# Fitting a nanobody to the helices and loops of a SnoaL-like protein

A surface that mixes nonpolar, polar and charged groups poses an awkward chemical problem. Covering the nonpolar ones pays, but any polar group buried with them gives up its water and needs a new partner. This site, on a SnoaL-like domain-containing protein from Sphingomonadaceae, had that mixture spread over helices and adjoining loops.

Target sequence: MSLEGNKKVALEFFDAVASGDTARMGALMTDDATWWVIPSTVFSGLHQKNDFLAIVPQLFAEADGPFTFRFDDITAENNRVAITAKGHILMKSGKAYSSDYHFLLFFRDGKISAGKEYMDSAHVGEVFGFPEATVAA

Starting nanobody: QVQLQESGGGLVQAGGSLRLSCAASGSTSNIRRTGWYRQAPGKEREFVAAITSSGRTKYADSVKGRFTISRDNAKNTVYLQMNSLKPEDTAVYYCAVIQKRRPIKVYWGQGTQVTVSS

Folding the sequences together gives this model.
């Protein structure tokens, strides 16, 4: 039952992400929650809750339409939910962003306490730009 | 590296207006986006409005048509014009700046109180 509850919270969370509803996202996260994004993108790193919630609306400022998720697989074990999904957004630049995702979510007391986000980092670079390389500088 | 100074908060009657300012100093060349957020007691911090370096804007549905975000590049200052204020707009308003670095870095101001009386 708590496993199914955690799955429902995960899906509600990504619905809030897709709609840019950061108040709803925050309500589904613990106060100390973190969000990690796979290396080599402009979004990469370990973000504290409020920092992560500040980043989400940035995506919609560049968008020319809704962000949509299609969830393929969802599995829960212990305090974790693993999701494979496809995300799509059309950018104001005219570029389409379409990425295959893996999310690993950690739960505490029915809320997300940590998230790990994996996606096609090369495609993120093509659409959102590549991070500044310290070695190249 | 970025320091933010909010101003312009205060007490205002419902239906009134306020203009918030967010002045940025320090390493401002890498700013990609400046935004306003608000947090009422006991509630989650929520997005209000943002403006990108290219001038594109985004608003929360709850403030569209009433609030306008703008930027003065010469002063490194972002403004939030708040019109037709409602009691539910009462909150501490925070300015946030996003720099696109590795890792991405978010800087917050200290906040300015906005109180809307009925």
């Amino acid at each position: 039952m708590s496993l199914e509850g955690n799955k429902k919270v995960a899906l509600e969370f990504f619905d809030a992400v897709a709609s840019g509803d950061t108040a709803r996202m925050g309500a589904l996260m613990t106060d100390d929650a973190t969000w990690w994004v796979i290396p080599s993108t402009v979004f990469s790193g370990l973000h504290q809750k409020n920092d992560f919630l500040a980043i989400v609306p940035q995506l919609f400022a560049e968008a020319d339409g809704p962000f949509t998720f299609r969830f393929d697989d969802i599995t829960a074990e212990n305090n974790r939910v693993a999701i494979t999904a496809k995300g799509h957004i059309l950018m104001k630049s005219g570029k389409a962003y379409s990425s295959d995702y893996h999310f690993l979510l950690f739960f505490r007391d029915g809320k997300i306490s940590a998230g790990k986000e994996y996606m096609d980092s090369a495609h993120v670079g093509e659409v959102f730009g590549f991070p500044e390389a310290t070695v190249a500088a | 590296q970025v320091q933010l100074q909010e101003s312009g908060g205060g007490l205002v009657q419902a239906g009134g207006s306020l203009r918030l300012s967010c002045a940025a100093s320090g390493s401002t060349s890498n700013i990609r986006r400046t935004g306003w957020y608000r947090q009422a007691p006991g509630k989650e911090r929520e997005f209000v409005a943002a403006i990108t370096s290219s001038g594109r804007t985004k608003y929360a549905d709850s403030v569209k048509g009433r609030f306008t975000i703008s930027r003065d590049n010469a002063k490194n200052t972002v403004y939030l014009q708040m019109n037709s204020l409602k009691p539910e707009d009462t909150a501490v308003y925070y300015c946030a700046v996003i720099q696109k670095r590795r890792p991405i870095k978010v800087y917050w101001g200290q906040g300015t109180q906005v109180t809307v009386s009925s």

Numbering runs sequentially along each chain, not by an antibody scheme. At the start, the nanobody's framework and all three CDR loops contacted the target helix bearing Ala54, Ile55, Pro57, Gln58 and Glu62. All structures and effects on binding were computed rather than measured. Every replacement was in the nanobody, and each mutant was built on, and compared with, the best design so far.

## 1. Position 52

With glycine in place of Thr52, the predicted complex stayed about as stable as before. This CDR2 threonine had only grazed the target's Ala61 and Glu62, so little was lost when glycine made no lasting contact. The starting design was kept.

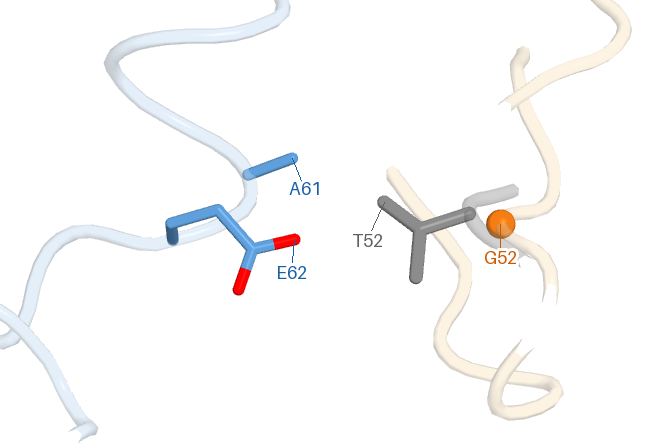
Glycine in place of Thr52 beside target Ala61 and Glu62, with the old side chain gray, the new one orange and target residues blue. Dashes in these pictures mark polar contacts in a single prediction; some don't hold up in repeat predictions, and the text doesn't count them.

## 2. Position 33

Introducing tyrosine in place of Arg33 gave much tighter predicted binding. Both CDR1 residues lay against the target's Pro57 and Gln58, although only arginine hydrogen-bonded to the backbone of target Ala54. A flat, neutral ring probably covered this helix face at less cost than a flexible, charged chain. This became the best design so far.

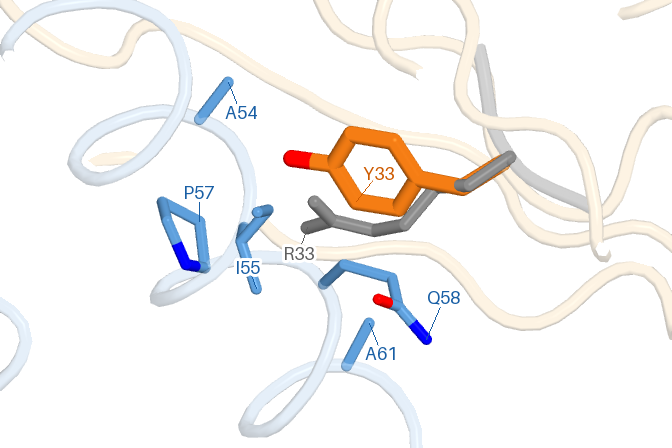
Tyrosine in place of Arg33, with target Ala54, Pro57 and Gln58.

## 3. Positions 52, 58 and 104

The mutant with serine in place of Thr52, asparagine in place of Lys58 and valine in place of Ile104 lost predicted affinity. Serine gave up a hydrogen bond that Thr52 now made to target Glu62, and asparagine shifted from target Phe60 to Ala61. In CDR3, valine lost target Ile55 and the backbone pairing with Val42. Any of these could have mattered, and none was kept.

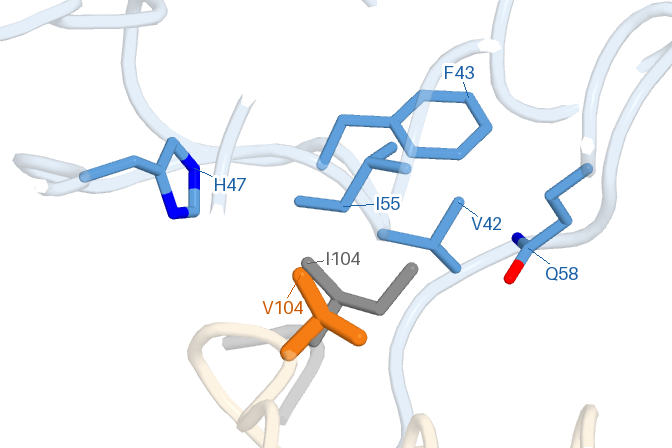
Valine in place of Ile104, with target Val42, Phe43 and Ile55.

## 4. Positions 54 and 56

For predicted binding, tyrosine in place of Ser54 with tryptophan in place of Arg56 was severely detrimental. Serine had scarcely reached target Glu62, while arginine had formed a salt bridge with it, close to target Lys92. Two large rings may have crowded CDR2, but the mutant could not be placed reliably enough to tell. It was dropped.

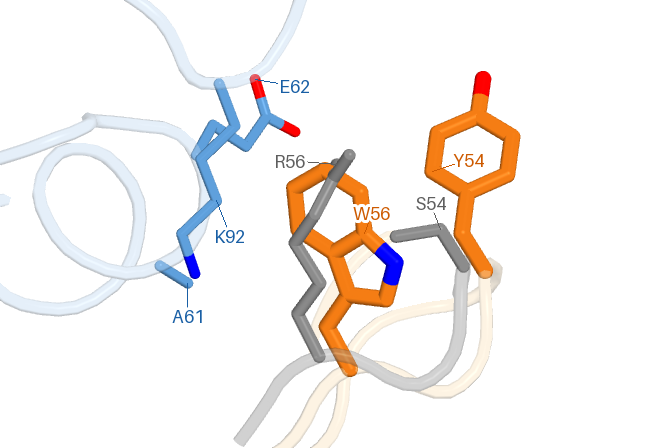
Tyrosine in place of Ser54 and tryptophan in place of Arg56, near target Ala61, Glu62 and Lys92.

## 5. Positions 56 and 102

With histidine in place of Arg56 and isoleucine in place of Arg102, the modelled complex held about as well as before. Histidine lost the salt bridge to target Glu62 but also eased the like-charge approach to target Lys92, perhaps an even trade. Isoleucine rested on target Pro131 as arginine had. Neither was adopted.

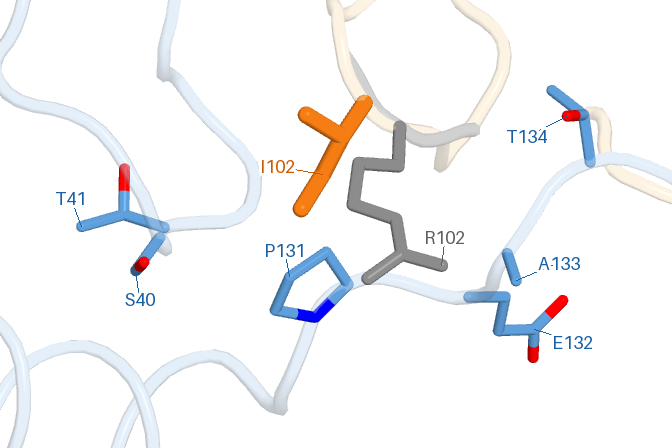
Isoleucine in place of Arg102, near target Pro131 and Glu132.

## 6. Positions 33 and 52

Introducing glutamine in place of Tyr33 and aspartate in place of Thr52 gave far looser predicted binding. Glutamine kept target Gln58 but lost Pro57, and aspartate put a negative charge beside target Glu62, where threonine had made a hydrogen bond. Losing the ring and adding repulsion were both plausible causes. The pair was discarded.

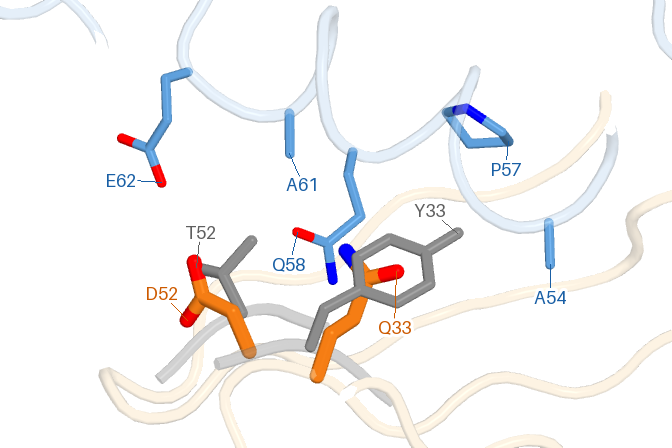
Glutamine in place of Tyr33 and aspartate in place of Thr52, with target Pro57, Gln58 and Glu62.

## 7. Position 98

The mutant with asparagine in place of Ile98 lost predicted affinity and was set aside. This CDR3 isoleucine had packed against the target's Ile55 and Gln58, whereas asparagine offered only a hydrogen bond to Gln58. Since an amide bonds well to water anyway, that probably did not repay the lost nonpolar contact.

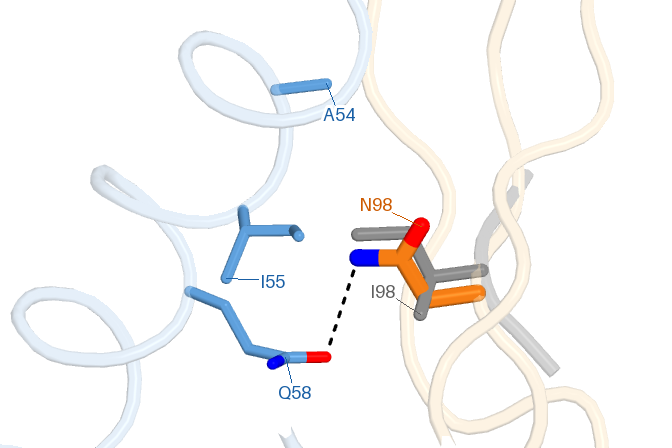
Asparagine in place of Ile98, with target Ala54, Ile55 and Gln58.

## 8. Positions 98 and 103

For predicted binding, leucine in place of Ile98 with threonine in place of Pro103 was beneficial. Leucine, branching farther from the backbone, added target Ala54 to Ile55 and Gln58. Threonine settled against target Val42, which proline had only brushed. Nearby, the nanobody's Tyr33 moved from target Pro57 toward Glu62. Either replacement could have driven the gain, and both entered the best design so far.

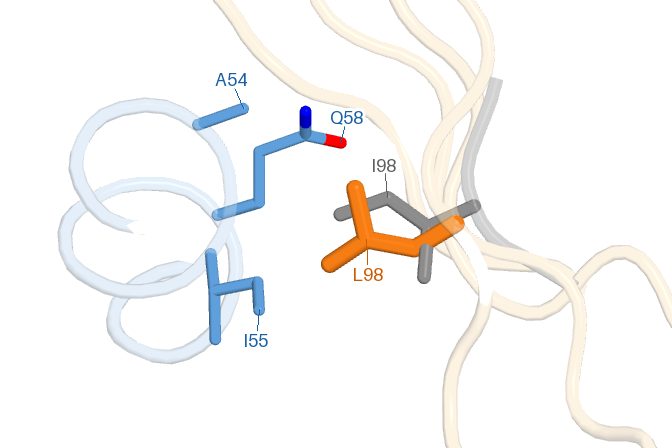
Leucine in place of Ile98, with target Ala54, Ile55 and Gln58.

## 9. Positions 33, 52 and 102

Owing to phenylalanine in place of Tyr33, serine in place of Thr52 and glycine in place of Arg102, the predicted complex strengthened. The ring, without its hydroxyl, added target Ala61 to Gln58, Leu59 and Glu62. Ser52 hydrogen-bonded to Glu62, as did the nanobody's unchanged Ser54, while position 102 remained marginal. Small hydroxyl side chains seemed to suit that carboxylate, though no replacement was isolated. All three joined the best design so far.

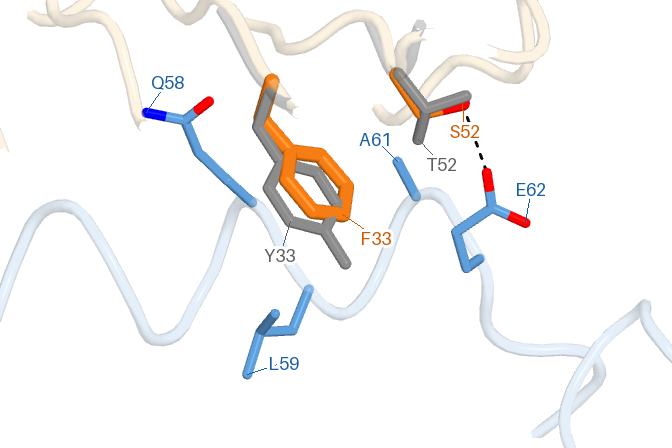
Phenylalanine in place of Tyr33 and serine in place of Thr52, with target Gln58, Leu59, Ala61 and Glu62.

## 10. Position 32

Introducing lysine in place of Arg32 left predicted binding steady. Arginine had made only glancing contact with target Phe128, and lysine found no persistent partner. This conservative swap at the edge of CDR1 was not retained.

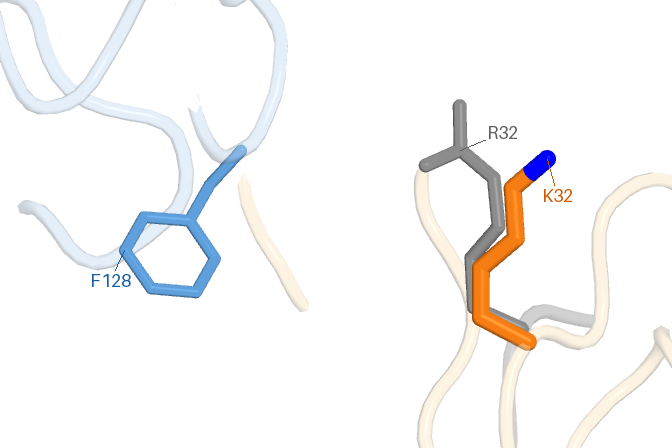
Lysine in place of Arg32, near target Phe128.

## 11. Positions 56, 58 and 104

The mutant with glycine in place of Arg56, asparagine in place of Lys58 and valine in place of Ile104 roughly kept its predicted affinity. Glycine forfeited the salt bridge to target Glu62, while asparagine gained a hydrogen bond to the backbone of target Pro57. Valine lost target Ile55 but, unlike in mutant 3, stayed paired with the Val42 backbone, so context seemed to matter. Nothing was carried forward.

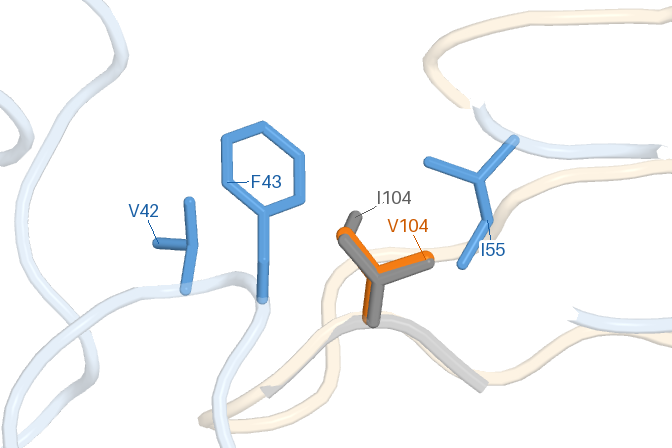
Valine in place of Ile104, with target Val42, Phe43 and Ile55.

## 12. Positions 32, 35 and 104

For predicted binding, phenylalanine in place of Arg32, glutamine in place of Gly35 and methionine in place of Ile104 were together strongly detrimental. Phenylalanine found little to touch, and methionine lost target Ile55. Glutamine bonded to the backbone of target Ala54, but the hydrogen bonds from the nanobody's backbone at 34 and 35 to target Gln58 disappeared. A side chain at 35 may have displaced that glutamine. The mutant was dropped.

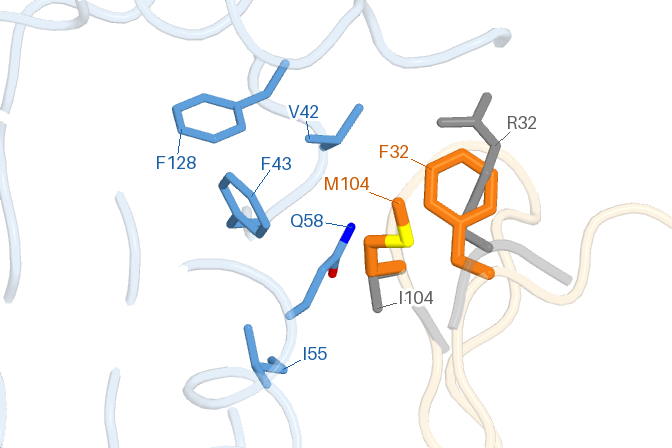
Phenylalanine in place of Arg32 and methionine in place of Ile104, with target Phe43, Ile55, Gln58 and Phe128.

## 13. Positions 58, 96 and 104

Owing to tyrosine in place of Lys58, phenylalanine in place of Ala96 and methionine in place of Ile104, the predicted complex weakened sharply. Tyrosine gained a hydrogen bond to the backbone of target Ala61 but left Phe60, and methionine again missed target Ile55. Phe96 hardly contacted target Gln58, which lost its bonds to the CDR1 backbone. Added bulk possibly disturbed the seating on the helix. None was kept.

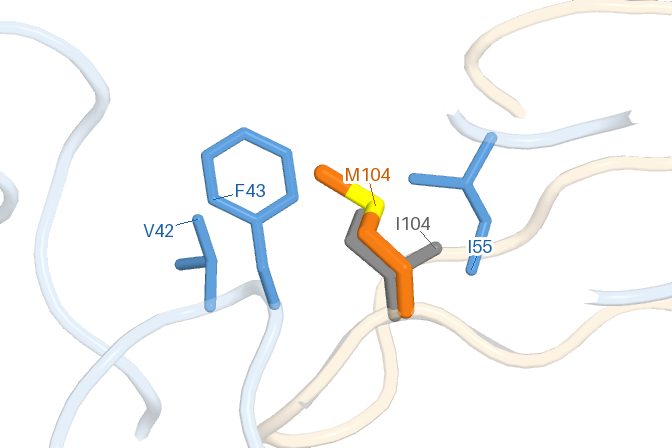
Methionine in place of Ile104, with target Val42, Phe43 and Ile55.

## 14. Positions 33, 50 and 100

Introducing isoleucine in place of Phe33, serine in place of Ala50 and glutamate in place of Lys100 gave looser predicted binding. Isoleucine reached only Gln58 of the target residues the ring had covered, and serine lost alanine's contact with it. Glutamate gave up lysine's packing on target Val42 and Pro131 and, lacking a donor, its hydrogen bond to the Phe130 backbone. The CDR1 backbone also released target Gln58. With the losses so widespread, no single cause stood out, and the mutant was discarded.

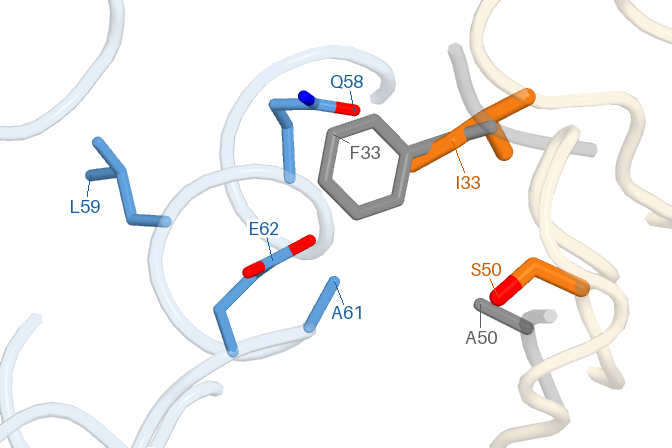
Isoleucine in place of Phe33 and serine in place of Ala50, with target Gln58, Leu59, Ala61 and Glu62.

## 15. Positions 54, 56 and 102

The mutant with arginine in place of Ser54, glycine in place of Arg56 and proline in place of Gly102 had about the same predicted affinity. Both the hydrogen bond from 54 and the salt bridge from 56 to target Glu62 were lost, while proline gained packing on target Pro131 and Glu132. Either those bonds were worth little or proline compensated. The best design so far stood.

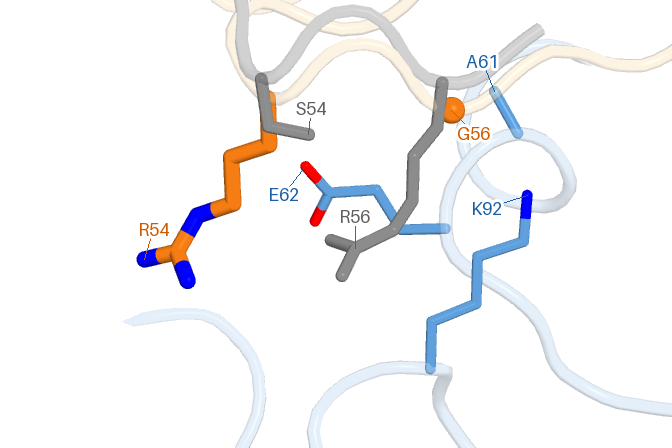
Arginine in place of Ser54 and glycine in place of Arg56, near target Ala61, Glu62 and Lys92.

## 16. Positions 98 and 104

For predicted binding, phenylalanine in place of Leu98 with serine in place of Ile104 was highly detrimental. The ring shifted toward target Phe43, keeping Ile55 but leaving Ala54 and Gln58. Serine hydrogen-bonded to the backbone of target Val42 but supplied none of isoleucine's nonpolar packing, and the CDR1 backbone lost target Gln58. Both replacements probably spoiled the fit around target Ile55, and neither was kept.

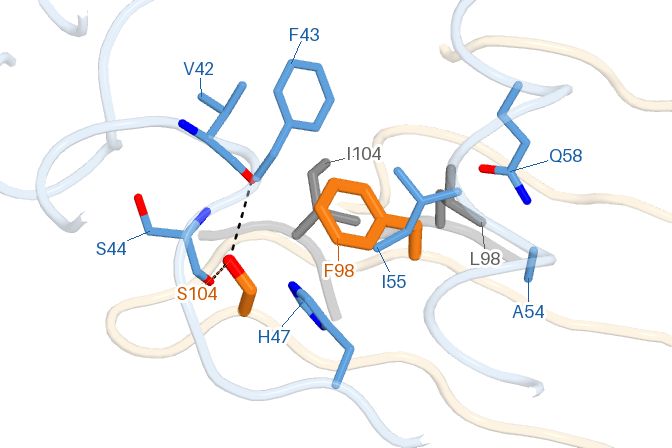
Phenylalanine in place of Leu98 and serine in place of Ile104, with target Val42, Phe43, Ile55 and Gln58.

## 17. Positions 56, 103 and 104

With glycine in place of Arg56, arginine in place of Thr103 and valine in place of Ile104, the modelled complex was about as strong as before. The salt bridge to target Glu62 again appeared dispensable. Arginine kept threonine's contacts with target Val42 and Ser44 and added a hydrogen bond to the Ser44 backbone, while valine preserved all of isoleucine's partners. The mutant was not adopted.

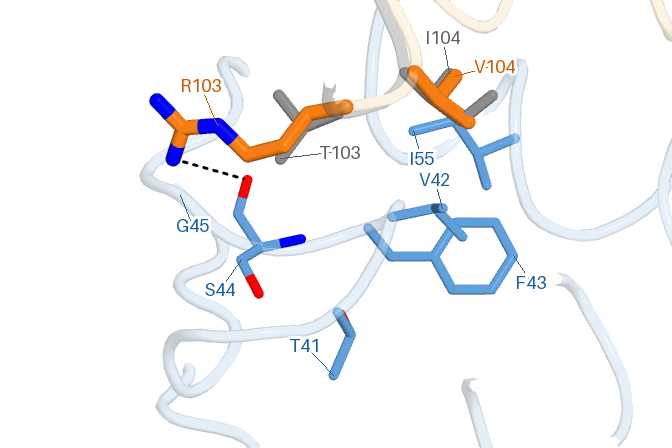
Arginine in place of Thr103 and valine in place of Ile104, with target Val42, Phe43, Ser44 and Ile55.

## 18. Positions 56, 98 and 100

Introducing lysine in place of Arg56, phenylalanine in place of Leu98 and glutamate in place of Lys100 gave far looser predicted binding. Lysine lost the salt bridge to target Glu62, a loss tolerated before. Glutamate lost its predecessor's contacts and sat near the like-charged target Glu132. Phenylalanine kept leucine's partners, yet target Gln58 again parted from the CDR1 backbone. Crowding at 98 and repulsion at 100 were the likelier causes, and the mutant was dropped.

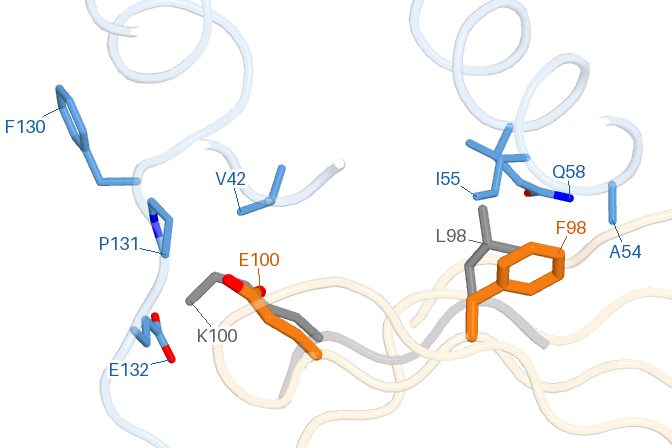
Phenylalanine in place of Leu98 and glutamate in place of Lys100, with target Ile55, Gln58, Pro131 and Glu132.

## What this target wants from a binder

The best design overall was mutant 9, carrying Phe33, Ser52, Leu98, Gly102 and Thr103. It had a confidently modelled interface and far better predicted binding than the start.

Final nanobody: QVQLQESGGGLVQAGGSLRLSCAASGSTSNIRFTGWYRQAPGKEREFVAAISSSGRTKYADSVKGRFTISRDNAKNTVYLQMNSLKPEDTAVYYCAVLQKRGTIKVYWGQGTQVTVSS

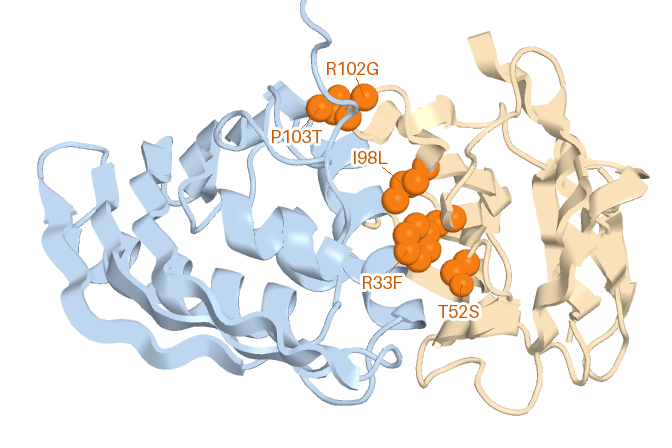
The final complex, with the target pale blue, the nanobody pale orange and side chains that differ from the start as orange spheres.

The predictions favored close, mostly nonpolar coverage of the target helix from Ala54 to Glu62. On the nanobody, that meant an aromatic ring at 33, the clearest single gain, and a medium aliphatic side chain such as leucine at 98. Isoleucine, or in some settings valine, suited 104, against target Val42 and Phe43. Gly35 and the small Ala50 and Ala96 accompanied the hydrogen bonds from the CDR1 backbone to target Gln58, bonds lost in every setback after mutant 9.

At the margins, the favored design placed the nanobody's Ser52 beside target Glu62 and its Lys100 on the Phe130 backbone, while positions 56, 102 and 103 tolerated varied side chains. Framework residues Tyr37, Glu44, Phe47 and Trp108 also contacted the target but were never varied.

The predictions disfavored asparagine at 98 and, with the caution that these came only in combinations, phenylalanine at 98, methionine or serine at 104, paired large rings at 54 and 56, and acids at 52 or 100 near the target's glutamates. A new hydrogen bond did not reliably make up for lost nonpolar packing.